# Side-chain swaps in a minibinder against a Burkholderia lipase family protein

The target is a lipase family protein from Burkholderia, and the sequence used here may be just one domain of it.

Target sequence: MTLVGHSLGAALAICAAAALTSAGRAPAAVYGFEPPRVAAGPRLGLLLAAVQINLFKNGNDVVPDVPLGWRHVALLTHIGVPALPFPNVEDHAIDRVIAALAPSTLGSTK

The site is broad and largely hydrophobic, spanning the target's N-terminal strand and nearby strands, an alanine- and leucine-rich helix, a helix near the C-terminus and several loops. The binder is a 90-residue miniprotein that pairs its first strand with the target's and lays three helices across the site.

Starting binder: FYFLIQKDDDDDSLSIRERALELARSSKKYTKKDEKATLKFGKAVANGKASKYFKKFKKLQKKVFKAVKSGKIDPDNPDSDKPQVFKFPQ

Modelled complex:
Amino acid sequence: MTLVGHSLGAALAICAAAALTSAGRAPAAVYGFEPPRVAAGPRLGLLLAAVQINLFKNGNDVVPDVPLGWRHVALLTHIGVPALPFPNVEDHAIDRVIAALAPSTLGSTK
Amino acid sequence: FYFLIQKDDDDDSLSIRERALELARSSKKYTKKDEKATLKFGKAVANGKASKYFKKFKKLQKKVFKAVKSGKIDPDNPDSDKPQVFKFPQ
Repeated sequence: MTLVGHSLGAALAICAAAALTSAGRAPAAVYGFEPPRVAAGPRLGLLLAAVQINLFKNGNDVVPDVPLGWRHVALLTHIGVPALPFPNVEDHAIDRVIAALAPSTLGSTK
Repeated sequence: FYFLIQKDDDDDSLSIRERALELARSSKKYTKKDEKATLKFGKAVANGKASKYFKKFKKLQKKVFKAVKSGKIDPDNPDSDKPQVFKFPQ
């Protein structure tokens, strides 16, 4: 099974992955869009080390930068073009995540 | 707040980005009602006022663990076309 979440829902999906892994029923993958940090220390990341976890940060979304002093359980893939040159909430929207992931058909059109 | 349980990519023909796009669209489709709550959370983070959400998150973690232990979150869900949606109170 694959777990999917956005925002705080992504953080809850990672918690579900931890519970399932501890029960010997690890998910095949977790996809998290714009997750806040969920790990206070290294233990959660070590528990999930064998699980495929794909985390995404769009533009300068502020949510993946918090809480301070916490960490993500996997590397973030940075996507999209920032709405603003500084941390913001506009880049948090699922519609902007979808736009950032969509293939461009308007590339170098003359 | 939501997360989804979806069927795995059986043929493994999609790149990570292609699969991510498919899942992001699914997330929007099945959690549309949560978009206002998600924006409210994001604004609270931007304004430095998110501590109550992270305190509540600890309580929600316990609910998630209980749901896994009780089998409400079932990794063998057979529904291939409709994801299972887990909603948690704000």

None of these binders has been made or assayed, so all structures and outcomes are computed. Each step applies swaps to the current lead, the best design so far, and is judged against it.

## Step 1: S27Y

Following S27Y, the modelled complex is more stable. Ser27, in binder helix 1, only grazes target Val4 and His6, whereas tyrosine lies against both and reaches Gly5 and Ile94. The ring probably fills space that serine leaves empty. Binder Thr38 also settles against target His6 and Ser7, and binder Glu35 against target Ile94. This becomes the current lead.

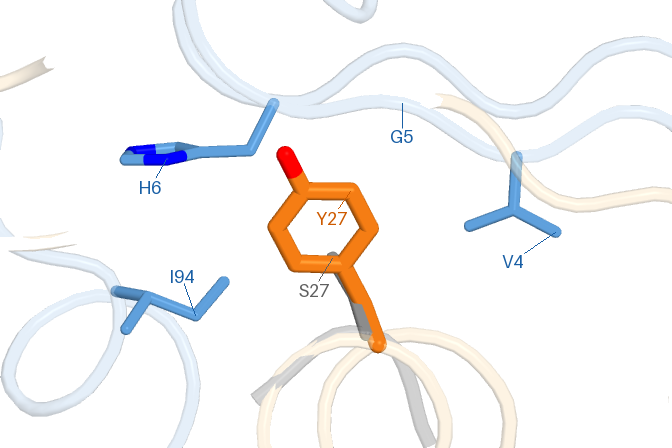
S27Y beside target Val4, Gly5, His6 and Ile94, with the old side chain gray, the new one orange and target residues blue. Dashes in these pictures mark polar contacts in a single prediction; the text follows the consensus of the predictions, so the two can differ.

## Step 2: L4Y+L23E+P75S

With L4Y+L23E+P75S included, the binder is predicted to underperform the current lead. Binder Tyr4 keeps the backbone hydrogen bond to target Val4, while the loop swap to Ser75 loses target Leu20. In helix 1, Glu23 puts a carboxylate against target Val4, Tyr31 and Phe33. Desolvating that charge is a plausible cost, though the swaps are not separated.

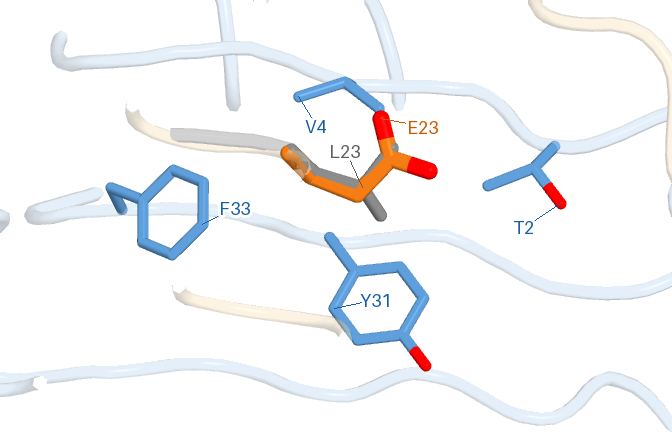
L23E with target Thr2, Val4, Tyr31 and Phe33.

## Step 3: K28Q+P75E+F88M

In silico, K28Q+P75E+F88M should lower affinity. In helix 1, Gln28 replaces lysine's salt bridge to target Asp95 with a hydrogen bond. Binder Glu75 gives up proline's hold on target Met1, Leu20 and Arg25, while Met88, in strand 2, still meets target Leu12. Either the lost charge pair or the loosened loop could be responsible.

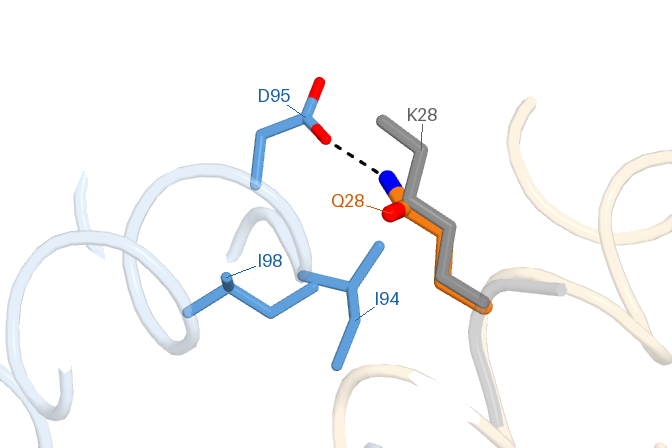
K28Q with target Ile94, Asp95 and Ile98.

## Step 4: I16W+R19M+F41I

Predicted affinity following I16W+R19M+F41I turns out much lower. In helix 1, Trp16 leaves target Asn54 for Phe56 and Thr77, and binder Met19 stays on target Tyr31. In helix 2, Ile41 keeps target Leu8 but loses Pro36 and Val63. Added bulk at 16 and shortened reach at 41 are both suspects.

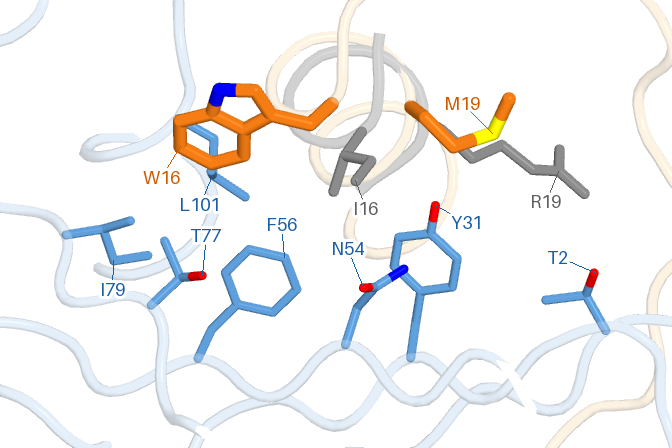
I16W+R19M with target Tyr31, Asn54, Phe56 and Thr77.

## Step 5: K43E

Following K43E, the computed complex is about equally stable. Lys43, in helix 2, rests on target Val89, which glutamate only skims. Tolerance of a charge reversal suggests a peripheral position. The current lead keeps lysine.

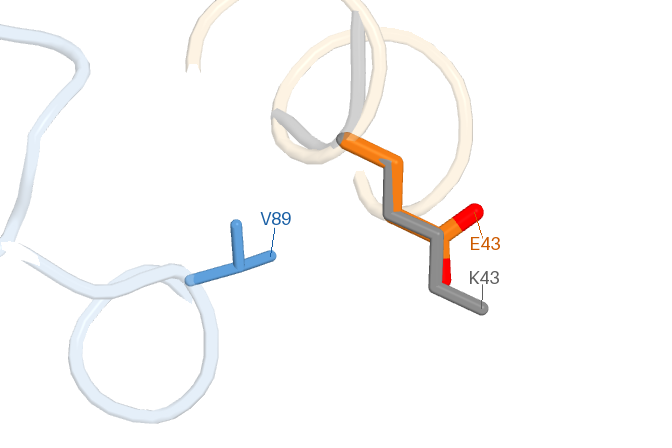
K43E beside target Val89.

## Step 6: A46K

With A46K in place, the binder is expected to track the current lead closely. Ala46, in helix 2, hardly reaches target Val62 and Val89. Lysine's longer chain does lie on Val89, but brings no evident benefit and is not kept.

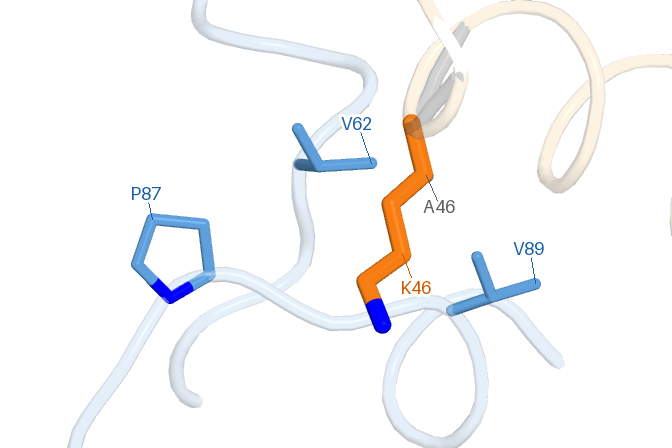
A46K with target Val62, Pro87 and Val89.

## Step 7: A24W+Y27I+K28Y

In silico, A24W+Y27I+K28Y should weaken binding. Where Ala24 of helix 1 meets only target Phe33, tryptophan adds His6, Ile94, Val97, Ile98 and Leu101. However, binder Ile27 loses target His6 and Ile94, and binder Tyr28 offers target Asp95 a hydrogen bond instead of a salt bridge. Binder Leu21 and Arg25 also leave target Ile98, as though the large indole displaces the helix.

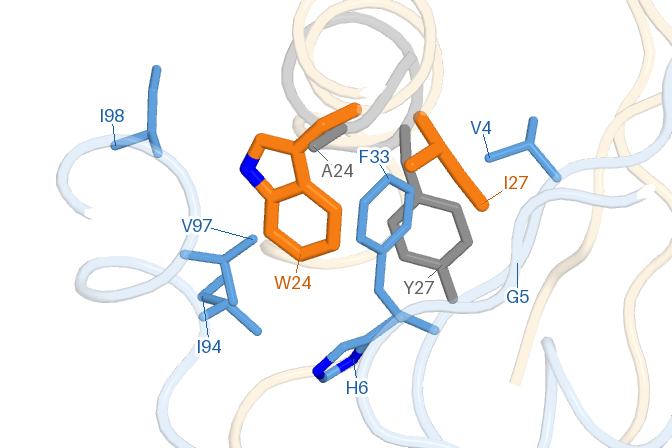
A24W+Y27I with target Val4, His6, Phe33, Ile94 and Ile98.

## Step 8: N47K+Q61R+V64I

Computed affinity following N47K+Q61R+V64I turns out higher. In helix 3, Val64 touches only target Ala16, while isoleucine, one carbon larger, also reaches Leu12 and Cys15. Binder Arg61 stays on target Cys15, and position 47, in helix 2, makes no lasting contact before or after. Binder Phe54 gains target Val66, and binder Phe57 gains target Val38 and Trp70. Snugger hydrophobic packing along helix 3 is a likely explanation, but no single swap can be credited. All three join S27Y in the current lead.

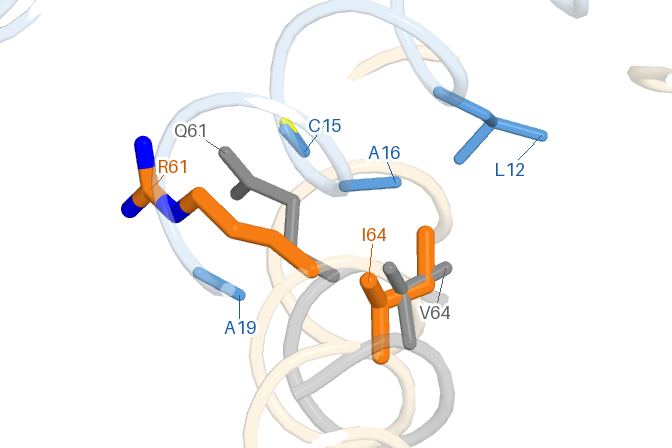
Q61R+V64I with target Leu12, Cys15, Ala16 and Ala19.

## Step 9: G42A

Following G42A, the modelled complex is about as stable as before. The new methyl in helix 2 firms up glycine's glancing contacts with target Val89 and His92. It seems to fit without contributing much, and glycine stays.

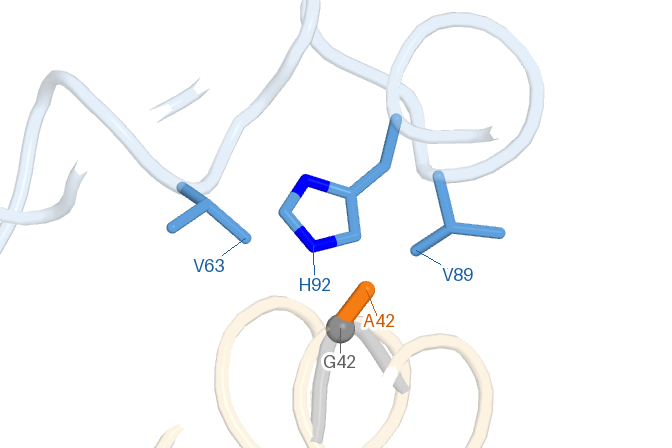
G42A with target Val63, Val89 and His92.

## Step 10: R25N

With R25N included, the binder is predicted to keep pace with the current lead. Both side chains lean from helix 1 onto target Ile98, so arginine's length and charge appear dispensable. The swap is not carried forward.

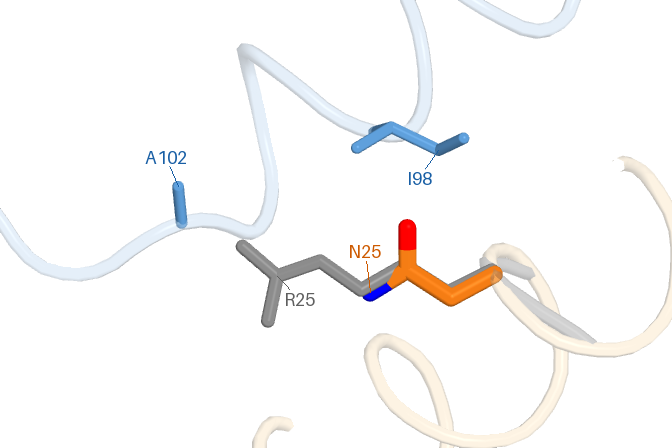
R25N with target Ile98 and Ala102.

## Step 11: A20I+A24F+K43Y

In silico, A20I+A24F+K43Y should lower affinity sharply. Binder Phe24 spreads from target Phe33 onto Val4, Ile94, Ile98 and Leu101, and binder Tyr43 meets target Val89. But binder Ile20 trades target Phe56 and Leu101 for Val4, and binder Arg17 loses its hydrogen bond to the backbone of target Ala100. The small alanines probably let helix 1 seat closely, which would also fit step 7.

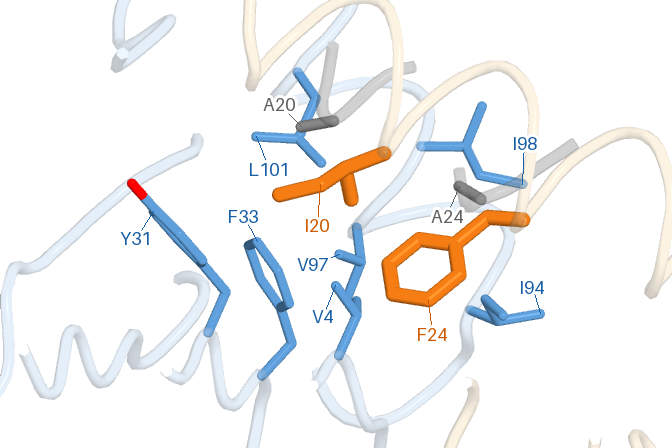
A20I+A24F near target Tyr31, Phe33, Ile98 and Leu101, with the old binder overlaid on the new pose.

## Step 12: E35M

Predicted affinity following E35M turns out essentially unchanged. Methionine keeps this helix 2 position against target Ile94 and removes a like charge near target Asp95, but binder Tyr27 slips off Ile94. The effects may cancel, or both may be small. Glutamate stays.

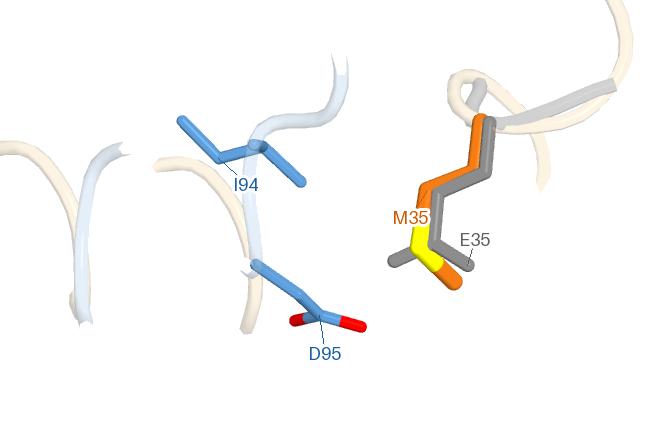
E35M with target Ile94 and Asp95.

## Step 13: A46M

Following A46M, the computed complex is about equally stable. Methionine reaches well beyond alanine to lie on target Val62, Pro87 and Asn88, while binder Pro75 loses target Arg25. As with lysine, extra contact here brings no net gain, and the swap is dropped.

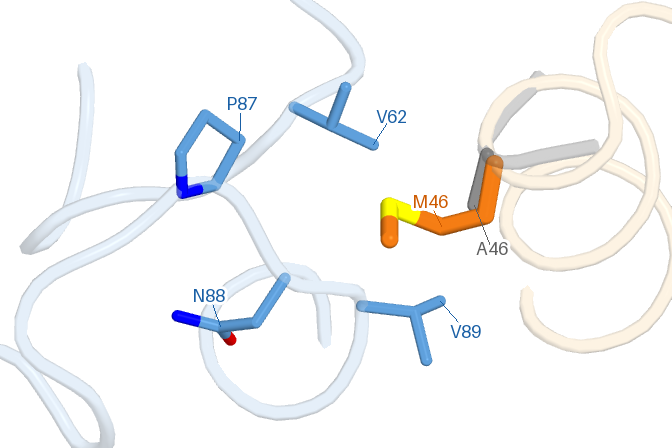
A46M with target Val62, Pro87, Asn88 and Val89.

## Step 14: F3W

As long as F3W is included, the binder is expected to trail the current lead. Both rings project from strand 1 onto target Leu12, Ala13 and Ala16. Binder Pro75 loses target Arg25, but that carries no apparent penalty in step 13, so the contacts do not explain the drop. The indole may simply fit less comfortably.

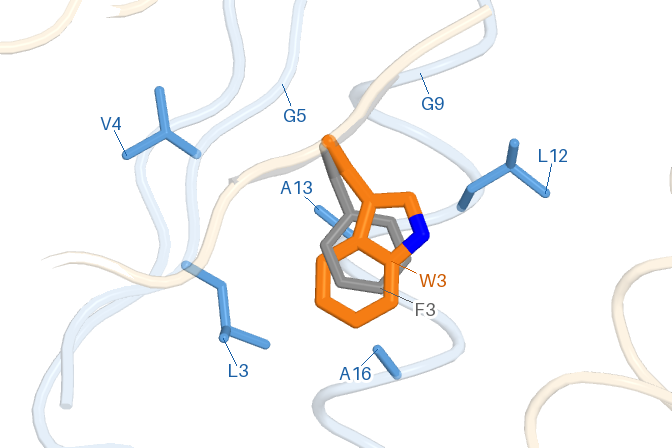
F3W with target Gly9, Leu12, Ala13 and Ala16.

## Step 15: A46L

In silico, A46L should not appreciably alter affinity. Leucine rests on target Val62, which alanine only brushes, while binder Phe57 loses target Trp70. Position 46 appears indifferent to these larger side chains, and alanine remains.

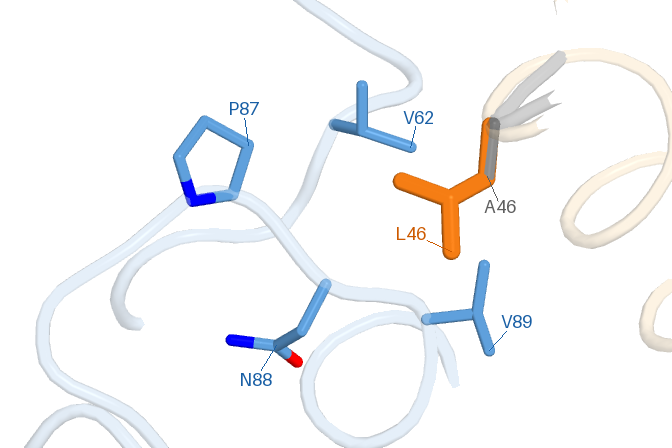
A46L with target Val62, Pro87, Asn88 and Val89.

## Step 16: Y27E+K28F+G42A

Modelled affinity following Y27E+K28F+G42A turns out far lower. Binder Glu27 loses hold of the target, and Phe28 takes over the tyrosine's patch, with no salt bridge to target Asp95. Binder Asp8 also loses hydrogen bonds to the backbone of target Met1 and Thr2, suggesting a wider shift. Since G42A alone is neutral, the damage probably comes from 27, 28 or both.

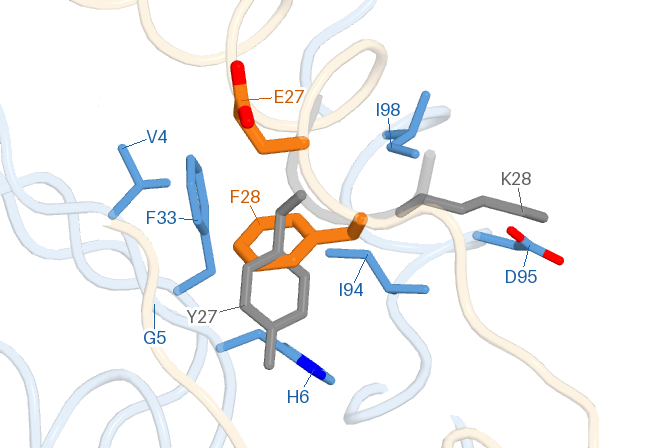
Y27E+K28F with target Val4, His6, Phe33, Ile94 and Asp95.

## Step 17: K28R

Following K28R, the predicted complex is about as stable as the current lead's. Arginine preserves the salt bridge to target Asp95 and the contact with Ile98, and picks up target Ile94 as binder Glu35 releases it. Either cation seems to serve, and lysine is retained.

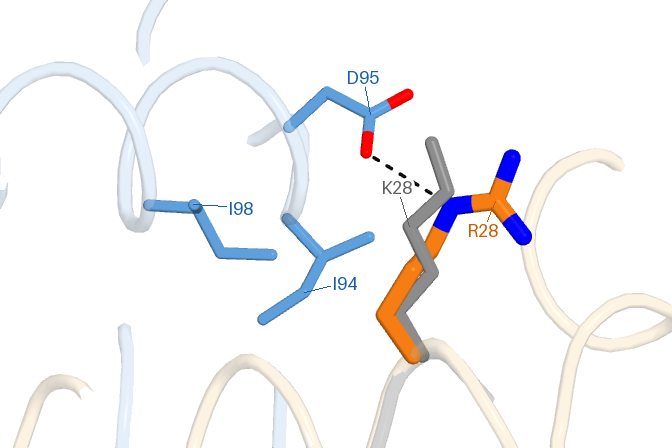
K28R with target Ile94, Asp95 and Ile98.

## Step 18: F1W+F54Y+F57P

With F1W+F54Y+F57P included, the binder is predicted to fall far behind the current lead. Trp1, in strand 1, stays on target Leu8, while binder Tyr54 keeps target Pro67 but loses Pro36 and Val66. Binder Pro57 abandons phenylalanine's whole patch of target Leu8, Ala11, Leu12, Cys15, Val38 and Trp70. Lacking a backbone NH, proline may also distort helix 3, making it the likeliest culprit, though it is not tested alone.

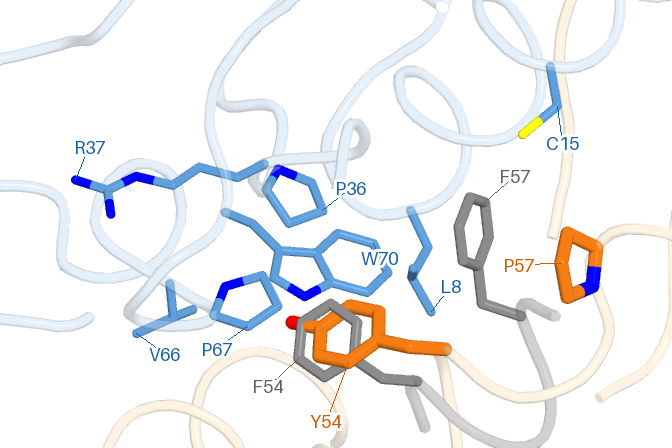
F54Y+F57P with target Leu8, Cys15, Pro36, Val66, Pro67 and Trp70.

## Step 19: F3M+I16L+K28M

In silico, F3M+I16L+K28M should greatly reduce affinity. Binder Met3 exchanges target Leu12 for Leu3, and binder Leu16 adds target Tyr31 and Phe56 to Asn54. Binder Met28 still lies beside target Asp95 but cannot pair with its charge. Losing the ring at 3 and the cation at 28 could both contribute.

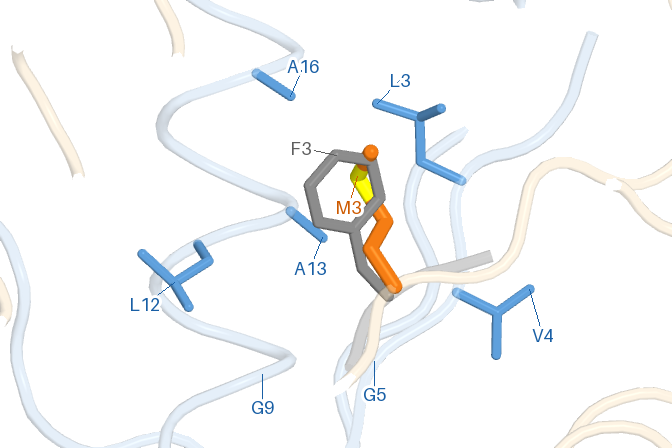
F3M with target Leu3, Leu12, Ala13 and Ala16.

## The final design

The best design is the lead from step 8, carrying S27Y+N47K+Q61R+V64I. It is predicted to bind far better than the starting binder, and its interface is modelled with confidence.

Final binder: FYFLIQKDDDDDSLSIRERALELARSYKKYTKKDEKATLKFGKAVAKGKASKYFKKFKKLRKKIFKAVKSGKIDPDNPDSDKPQVFKFPQ

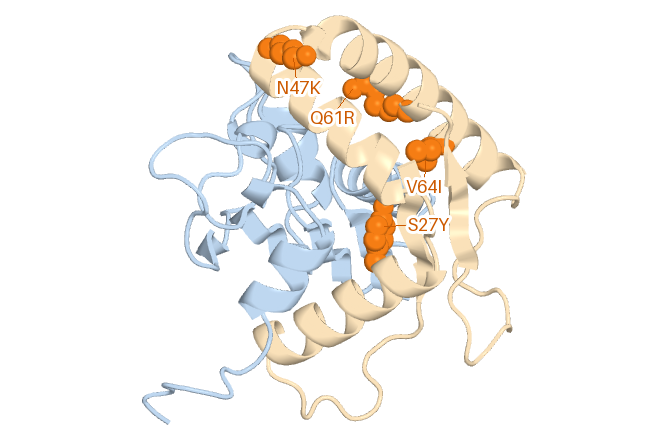
The final complex, with the target pale blue, the binder pale orange and side chains that differ from the start as orange spheres.

## What this target wants

The predictions favor strand pairing, from binder Leu4 and Gln6 to target Val4 and Thr2, surrounded by well-fitted hydrophobic side chains. The clearest single-swap evidence supports tyrosine at binder position 27, against target Val4, Gly5, His6 and Ile94, and phenylalanine over tryptophan at binder position 3.

Combined swaps suggest the rest less firmly. Helix 1 does best with small residues at 20 and 24, leucine at 23, and lysine or arginine at 28 facing target Asp95. Binder Phe41, Phe54 and Phe57 cover the nonpolar surface around target Leu8 and Pro36. Binder Ile64 suits target Leu12, Cys15 and Ala16, and binder Pro75 holds its loop against target Met1 and Leu20.

The swaps tried alone at binder positions 25, 35, 42, 43 and 46 make little predicted difference, even when they add contact. The models argue against crowding helix 1, placing acidic residues at 23 or 27, removing the positive charge at 28, or putting proline at 57.